# Nanobody designs against a YdhG-like domain-containing protein

The starting design was a 123-residue nanobody (VHH), modelled on a mostly helical surface of a YdhG-like domain-containing protein from unclassified Microbacteriaceae. All structures were computed, and every change in binding reflects how a structure prediction model rated a variant's interface, not a measurement.

Target sequence: MPKPTPESVDAYLAGLDAPHRELMSAILDFALTEFPGTTTTIAWKKPHVKLGSEYVLGLEALTHHLFFHPFSEKIITDFASRLTEYKTGKRSIQIPLGWEFDSELMRDILSARIAQVG

Starting nanobody: QVQLVESGGGLVQAGGSLRLSCAASGATVSDLNMTWFRQAPGKEREFVAAVSSKGGTTTYLPSVKGRFTISRDNAKNTVYLQMSSLKPEDTAVYYCGGGYVSYGVDSERYPYWGQGTQVTVSS

Co-folded model of the target and the binder:
């Protein structure tokens, strides 16, 4: 049976264990604080950050990490030299649960994505 | 299923003190970003104070900074707003709100709210 769509980002977070919830909420709080005008929503059954109608960031809790989706293959390639210690896909970055929050990297990635949509 | 219940409001003379309580159920209060807002008759809801989850960072409306203190008692699963040096302009219904994400002063985005408790400060 397909997973039910969470009612809200807070409902999604409520269903996570503490390590996933703490990391995901920290990323969401950072995005909202550093980029005024952004909002959170559920899309594709997962938490997202939007600026207006445009998706800036998607997040998903997986067993041992979070998937971080900047919605841009170009961002993954442009940031490749700064992502050498991360597992990446075509448009995703795996953030391990023990990650020490790298605010400069996060800011720069989100700034690049916001520049693309805005 | 998260429920927040405020208590501790009442009538107090200017210069006096009150402590408001916000008891949480259905969630552990230390996991939530907790906030107090207030609404005076004929005015929009106004941010008063917040305490972040885990880190305990506090933020205050400038006009109450130094007079109000937000705190958390994890053993009682409760957040408090200690109000001192109260002024007639502090008269309002005080609402406790919360969420796993901090929405700052944007009260409309917090998913969990109590029913409010009346504070009336007489001159």
């Amino acid at each position: 049976m397909p997973k039910p769509t969470p009612e809200s980002v807070d409902a999604y977070l409520a269903g996570l264990d503490a390590p996933h919830r703490e990391l995901m909420s920290a990323i969401l709080d950072f995005a909202l604080t550093e980029f005024p005008g952004t909002t959170t929503t559920i899309a594709w059954k997962k938490p997202h950050v939007k600026l207006g109608s445009e998706y800036v960031l998607g997040l998903e809790a997986l067993t041992h990490h979070l998937f971080f989706h900047p919605f841009s293959e170009k961002i993954i390639t442009d940031f490749a030299s700064r992502l050498t210690e991360y597992k990446t896909g075509k448009r995703s970055i795996q953030i391990p649960l023990g990650w020490e929050f790298d605010s400069e990297l996060m800011r720069d990635i989100l700034s690049a994505r916001i520049a693309q949509v805005g | 299923q998260v429920q927040l219940v405020e208590s501790g409001g009442g009538l107090v003379q200017a210069g006096g003190s009150l402590r408001l309580s916000c008891a949480a159920s259905g969630a552990t209060v230390s996991d939530l970003n907790m906030t107090w807002f207030r609404q005076a008759p004929g005015k929009e809801r106004e941010f008063v104070a917040a305490v972040s989850s885990k880190g305990g960072t506090t933020t205050y409306l400038p006009s109450v900074k130094g007079r109000f203190t937000i705190s958390r008692d994890n053993a009682k699963n409760t957040v408090y707003l200690q109000m001192s040096s109260l002024k007639p302009e502090d008269t309002a219904v005080y609402y406790c709100g919360g969420g796993y994400v901090s929405y700052g002063v944007d009260s409309e985005r917090y998913p969990y709210w109590g029913q409010g408790t009346q504070v009336t400060v007489s001159s």

Residues are numbered sequentially along each chain, without an antibody numbering scheme. Most starting contacts came from the nanobody's CDR3. Its Tyr100 lay against target Asp10, Leu13, Ala14 and Arg21, Val101 against Leu28, and Tyr103 against Leu32. Target Asp10 also formed hydrogen bonds with Tyr103 and the CDR3 backbone, while target Asp29 bonded to the backbone at Ser102. Later in the loop, Arg109 rested on target Thr39 and Pro111 on Asp10. Asp31 in CDR1 and Lys54 in CDR2 made salt bridges with target Arg21 and Glu22, respectively.

Each design was made from, and compared with, the best one so far, called the incumbent.

Design 1. R109S, in CDR3, was predicted to be beneficial. The arginine had leaned on target Thr39, whereas the serine made no lasting contact, and binder Tyr103 gained packing against target Asp10. Removing a long, flexible side chain may have let the loop settle better, though the contacts do not establish this. The design became the incumbent.

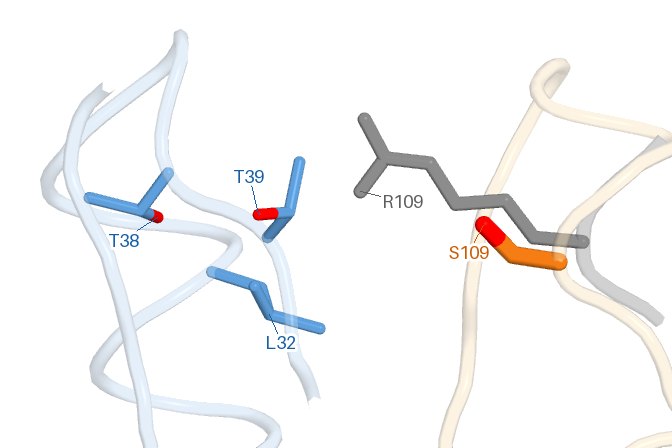
R109S beside target Leu32, Thr38 and Thr39, with the old side chain in gray, the new one in orange and target residues in blue. Throughout, dashed lines are the polar contacts of just the one model drawn; the discussion ignores those that don't recur across predictions.

Design 2. P111A, also in CDR3, was predicted to be strongly deleterious. Alanine touched target Asp10 as proline had, but the nanobody shifted. Binder Lys54 gained a salt bridge to Asp29, and Val101 reached Val9 and Leu13. Lost were the bridge from binder Asp31 to Arg21, the packing of Tyr100 on Asp10 and the backbone bond from Ser102 to Asp29. In this background, the rigid proline may have helped hold the loop in register. Pro111 stayed.

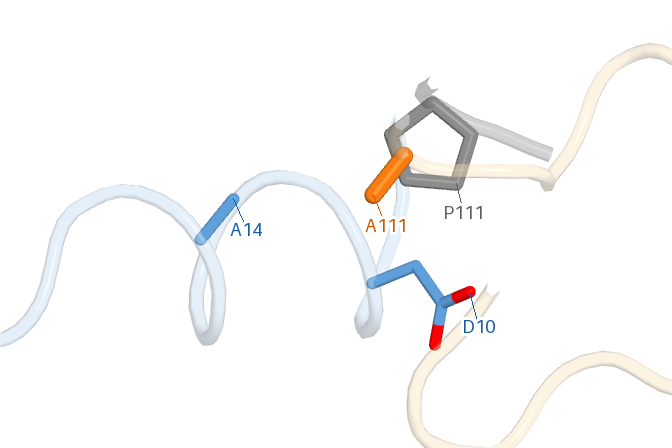
P111A with target Asp10 and Ala14, the old binder superposed on the new pose.

Design 3. For Y103R, the predicted effect was strongly deleterious. The binder's tyrosine had hydrogen-bonded to target Asp10 and packed against both Asp10 and Leu32. Arginine formed a salt bridge with Asp10, but the packing disappeared and the pose moved. Complementary charge was apparently a poor substitute for the fit of the tyrosine, which was retained.

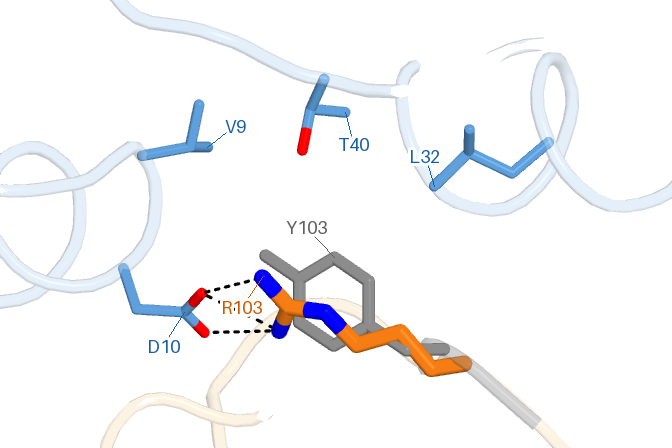
Y103R among target Val9, Asp10, Leu32 and Thr40.

Design 4. The CDR1 mutation N33R was predicted to be beneficial. Asparagine had only grazed target Asp29, while the longer, positively charged arginine formed a salt bridge with it. The backbone of binder Tyr100 also gained a hydrogen bond to target Ser25. The improvement probably came from pairing an acidic side chain without giving up a useful contact. Arg33 was carried forward.

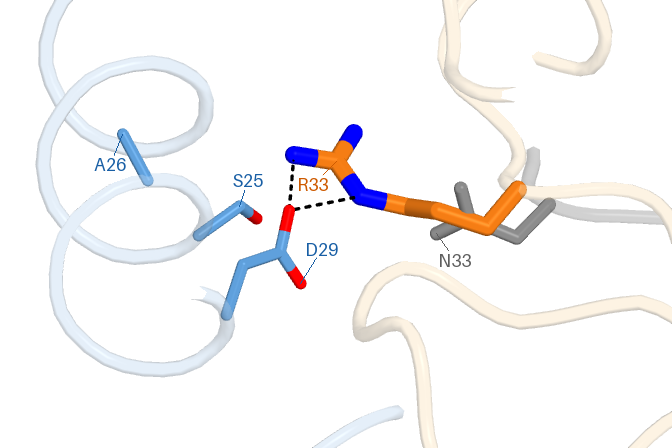
N33R with target Ser25, Ala26 and Asp29.

Design 5. Y100H was predicted to be strongly deleterious. The binder's tyrosine had covered target Asp10, Leu13, Ala14 and Arg21, with its backbone bonded to Asp10 and Ser25. With histidine, the model could not place the nanobody reliably. The smaller, more polar ring was probably a poor match for the nonpolar surface around Leu13 and Ala14. The incumbent was unchanged.

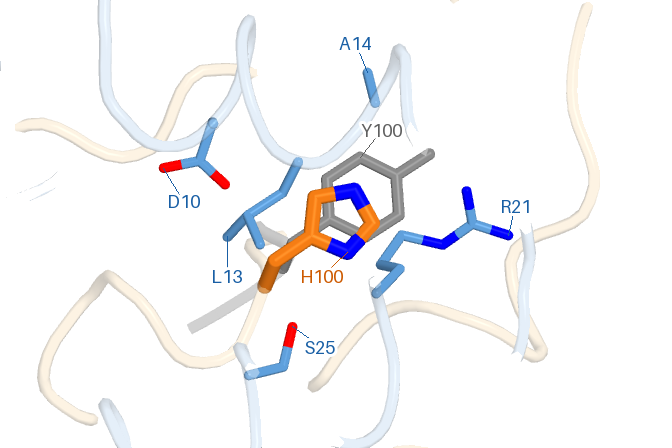
Y100H superposed on the earlier pose, with target Asp10, Leu13, Ala14, Arg21 and Ser25.

Design 6. In CDR2, K54M was predicted to be deleterious. Methionine is similar to lysine in length and still lay against target Glu22, but it had no charge to sustain the salt bridge. Binder Tyr103 also lost its packing on target Asp10. The result suggested that the positive charge mattered here, and Lys54 was kept.

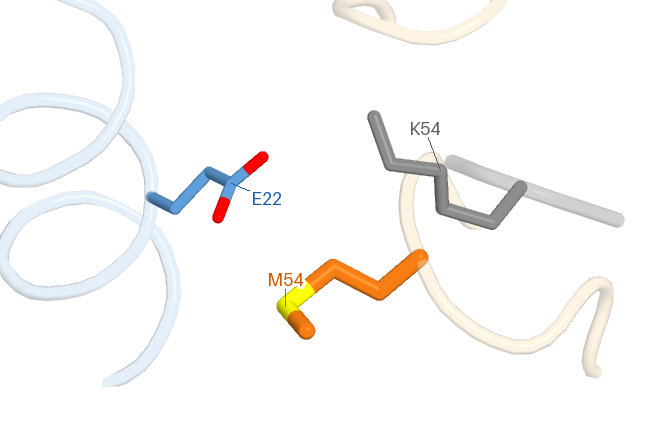
K54M next to target Glu22.

Design 7. Y103L was predicted to have a strongly deleterious effect. No convincing complex emerged to replace the one in which binder Tyr103 engaged target Asp10 and Leu32. Leucine might have suited a neighbour such as Leu32, but it is shorter than tyrosine and its side chain cannot donate a hydrogen bond to Asp10. Hydrophobicity alone seemed insufficient, and the mutation was dropped.

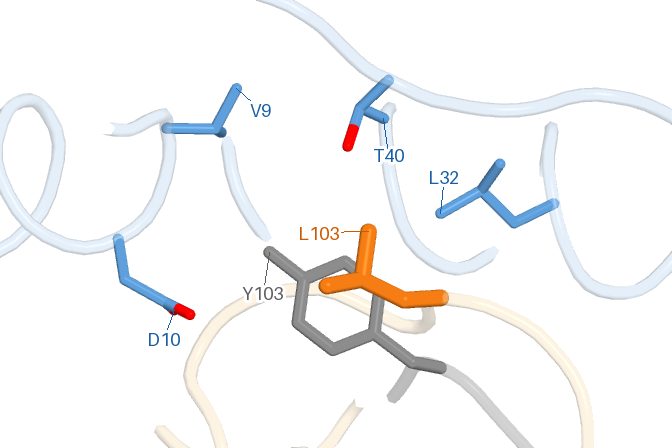
Y103L with target Val9, Asp10, Leu32 and Thr40.

Design 8. The prediction for Y103F was strongly deleterious. Although it removed only the hydroxyl, the nanobody's placement became too uncertain to assign contacts. This pointed to the hydrogen bond with target Asp10 as important. Taken with the arginine and leucine variants, it suggested that binder position 103 needed both an aromatic ring and a donor at its tip. Tyr103 remained.

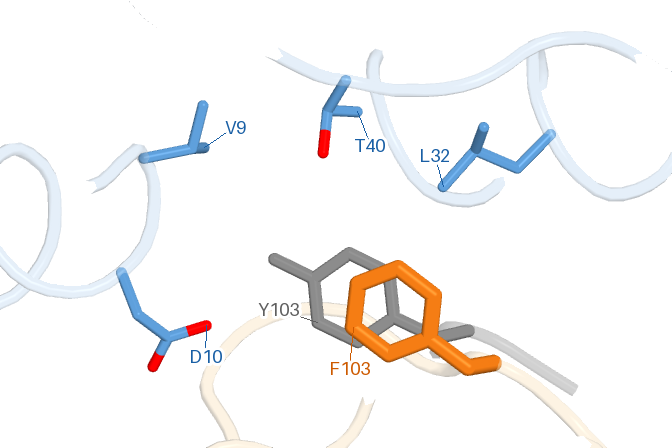
Y103F alongside target Val9, Asp10, Leu32 and Thr40.

Design 9. Y100F was predicted to be beneficial. Phenylalanine preserved the packing on target Asp10, Leu13, Ala14 and Arg21, as well as the backbone bonds to Asp10 and Ser25. Unlike that of binder Tyr103, this hydroxyl had made no evident hydrogen bond to the target, and a fully nonpolar ring may have suited the patch better. A close approach between like charges, binder Asp31 and target Glu22, also disappeared. This became the incumbent.

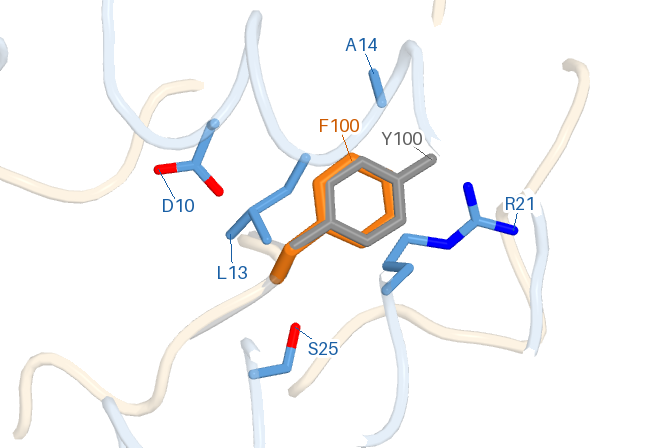
Y100F against target Asp10, Leu13, Ala14, Arg21 and Ser25.

Design 10. S109R, a return to the starting residue, was predicted to be deleterious. The binder's serine had only brushed target Asp10, and the arginine now hydrogen-bonded to the backbone of Thr40, in a strand. The added bond does not account for the decline, but the result agreed with design 1: serine was preferred even though arginine made more contact. Ser109 was retained.

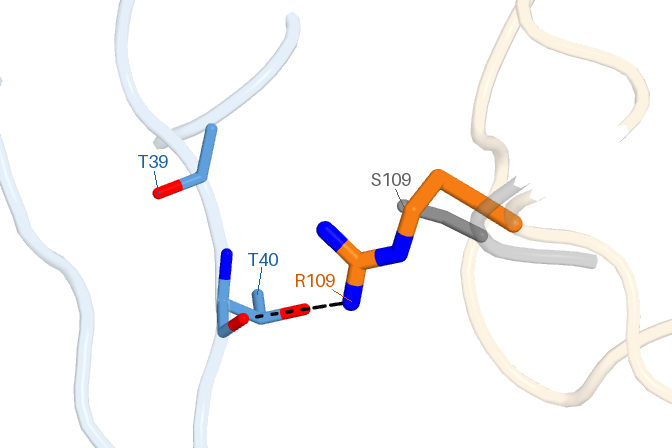
S109R near target Thr39 and Thr40.

Design 11. F100Q was predicted to be strongly deleterious. The model found no dependable binding mode once the ring spanning target Asp10, Leu13, Ala14 and Arg21 was gone. Glutamine can form hydrogen bonds, but those at this position had come from the backbone. The side chain's role appeared to be broad nonpolar packing, for which a flexible amide is ill suited. Phe100 stayed.

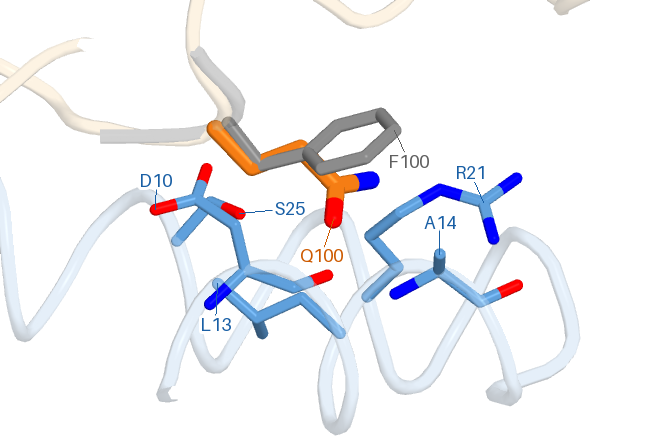
F100Q overlaid on the earlier pose, with target Asp10, Leu13, Ala14, Arg21 and Ser25.

Design 12. Together, D31W/G99Y were predicted to be strongly deleterious. Binder Asp31 had formed a salt bridge with target Arg21, and Gly99 in CDR3 had made only glancing contact with Asp10. The double mutant could not be positioned with confidence. Losing the charge pair, or crowding the interface with bulky rings, could each have been responsible, and the mutations were not tested apart. Neither was kept.

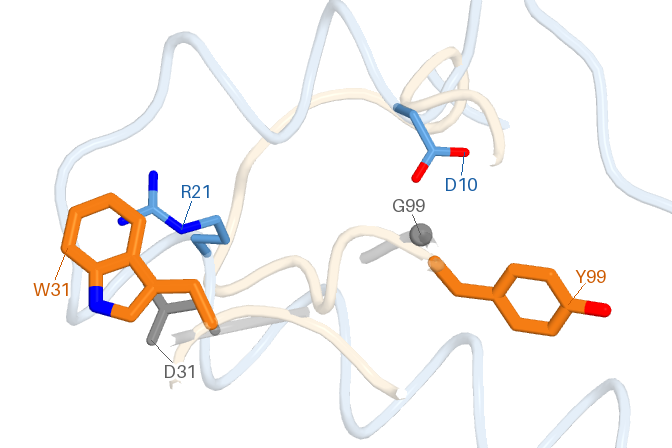
D31W/G99Y superposed on the earlier pose, with target Asp10 and Arg21.

Design 13. With F100N, the change was predicted to be strongly deleterious. The nanobody adopted a different pose, in which Asn100 had no consistent contact with the target. The packing from target Asp10 to Arg21 and the backbone bonds at this position were all lost. A short polar side chain presumably could not anchor the loop on that surface, so the incumbent stood.

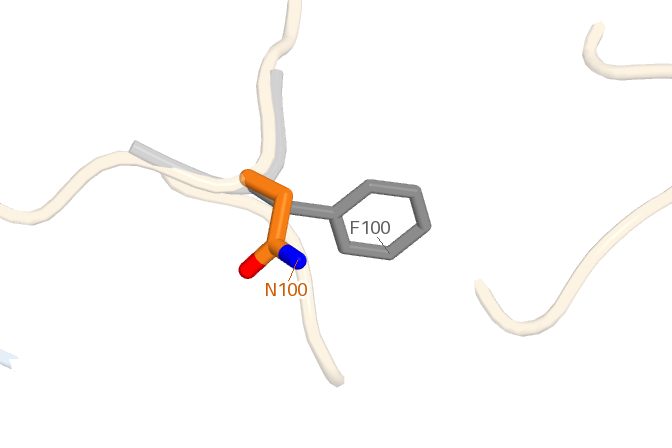
F100N with the old binder superposed on the new pose and no target residues drawn.

Design 14. The pair D31E/P111A was predicted to be beneficial. Binder Glu31, one methylene longer than aspartate, kept the salt bridge to target Arg21 and also packed against it. Ala111 kept its packing on target Asp10 and added a backbone hydrogen bond to it, plausibly through the amide hydrogen that proline lacks. Binder Tyr103 traded contact with Leu32 for Thr40, and binder Thr28 lost contact with Arg21. P111A alone had been strongly deleterious in design 2, so its effect seemed to depend on context, whether Glu31 or the Arg33 and Phe100 acquired since. Neither mutation could be credited individually, and both entered the incumbent.

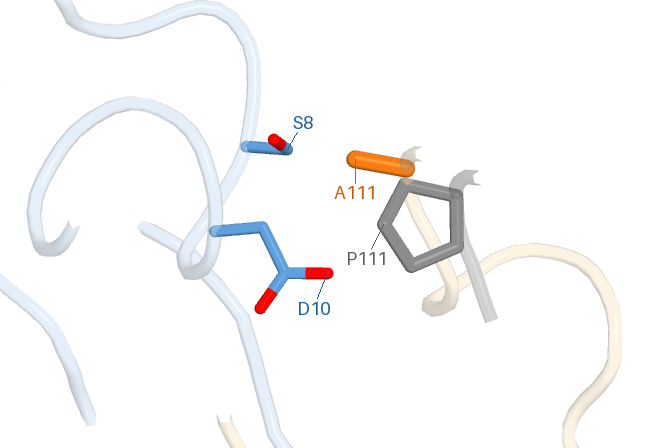
P111A with target Ser8 and Asp10.

Design 15. F100E was predicted to be strongly deleterious, and it yielded no trustworthy pose. Where phenylalanine had covered target Leu13 and Ala14, glutamate would have put a negative charge beside nonpolar residues and near Asp10. Any attraction to target Arg21 was apparently not enough to compensate. The mutation was discarded.

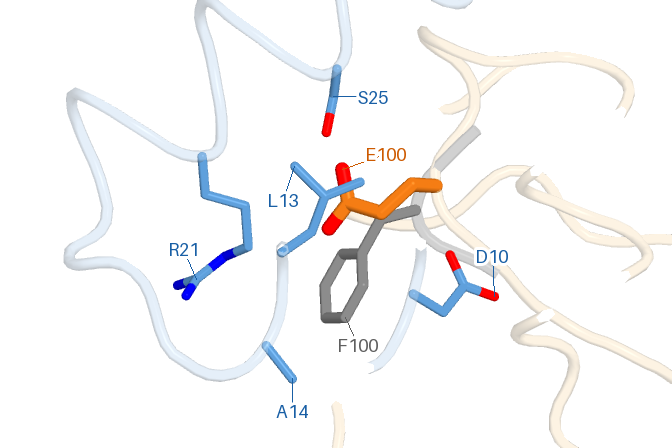
F100E overlaid on the earlier pose, with target Asp10, Leu13, Ala14, Arg21 and Ser25.

Design 16. In combination, F100W/S102I were predicted to be strongly deleterious. Tryptophan made the same packing contacts and backbone bonds as phenylalanine, and isoleucine preserved serine's backbone bond to target Asp29. The only evident loss was the packing of binder Glu31 on target Arg21, which hardly explains so large a drop. Either larger side chain might have strained the fit, but their effects could not be separated. Neither was carried forward.

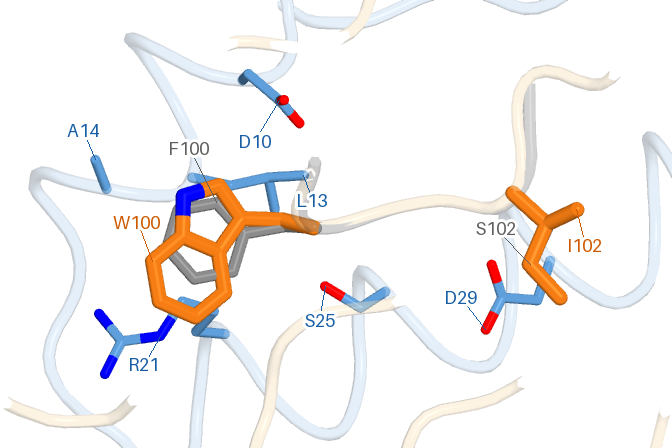
F100W/S102I with target Asp10, Leu13, Ala14, Arg21, Ser25 and Asp29.

The best design overall was design 14, which differed from the start by D31E/N33R/Y100F/R109S/P111A. Its interface was modelled with confidence and was predicted to be far better than the starting one.

Final nanobody: QVQLVESGGGLVQAGGSLRLSCAASGATVSELRMTWFRQAPGKEREFVAAVSSKGGTTTYLPSVKGRFTISRDNAKNTVYLQMSSLKPEDTAVYYCGGGFVSYGVDSESYAYWGQGTQVTVSS

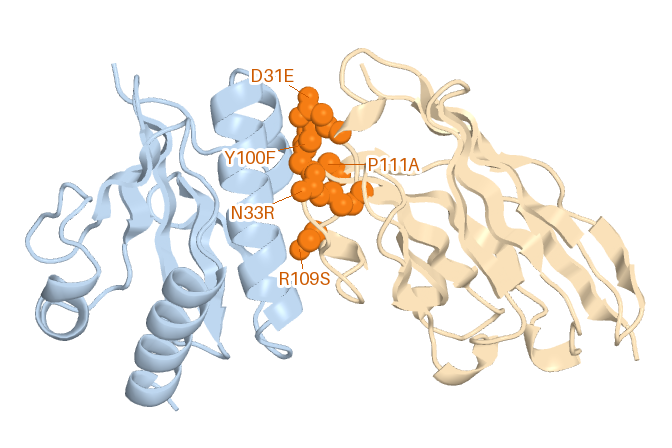
The whole final complex, with the target in pale blue, the binder in pale orange and side chains that differ from the start as orange spheres.

Against this target, the predictions favored a CDR3 built around two aromatic residues with different jobs. Binder position 100 needed a largely nonpolar ring over target Asp10, Leu13, Ala14 and Arg21, with phenylalanine preferred to tyrosine. Position 103 needed tyrosine, probably to combine packing with a hydrogen bond to Asp10. Between them, Val101 lay on target Leu28 and the backbone at Ser102 bonded to Asp29.

Around this core, the model favored complementary charges: binder Glu31 facing target Arg21, Arg33 facing Asp29, and lysine over methionine at position 54, by Glu22. Serine was preferred to arginine at 109, and alanine at 111 was supported only in the final combination. The predictions argued against polar or acidic side chains at 100, arginine, leucine or phenylalanine at 103, and the bulky pairs D31W/G99Y and F100W/S102I.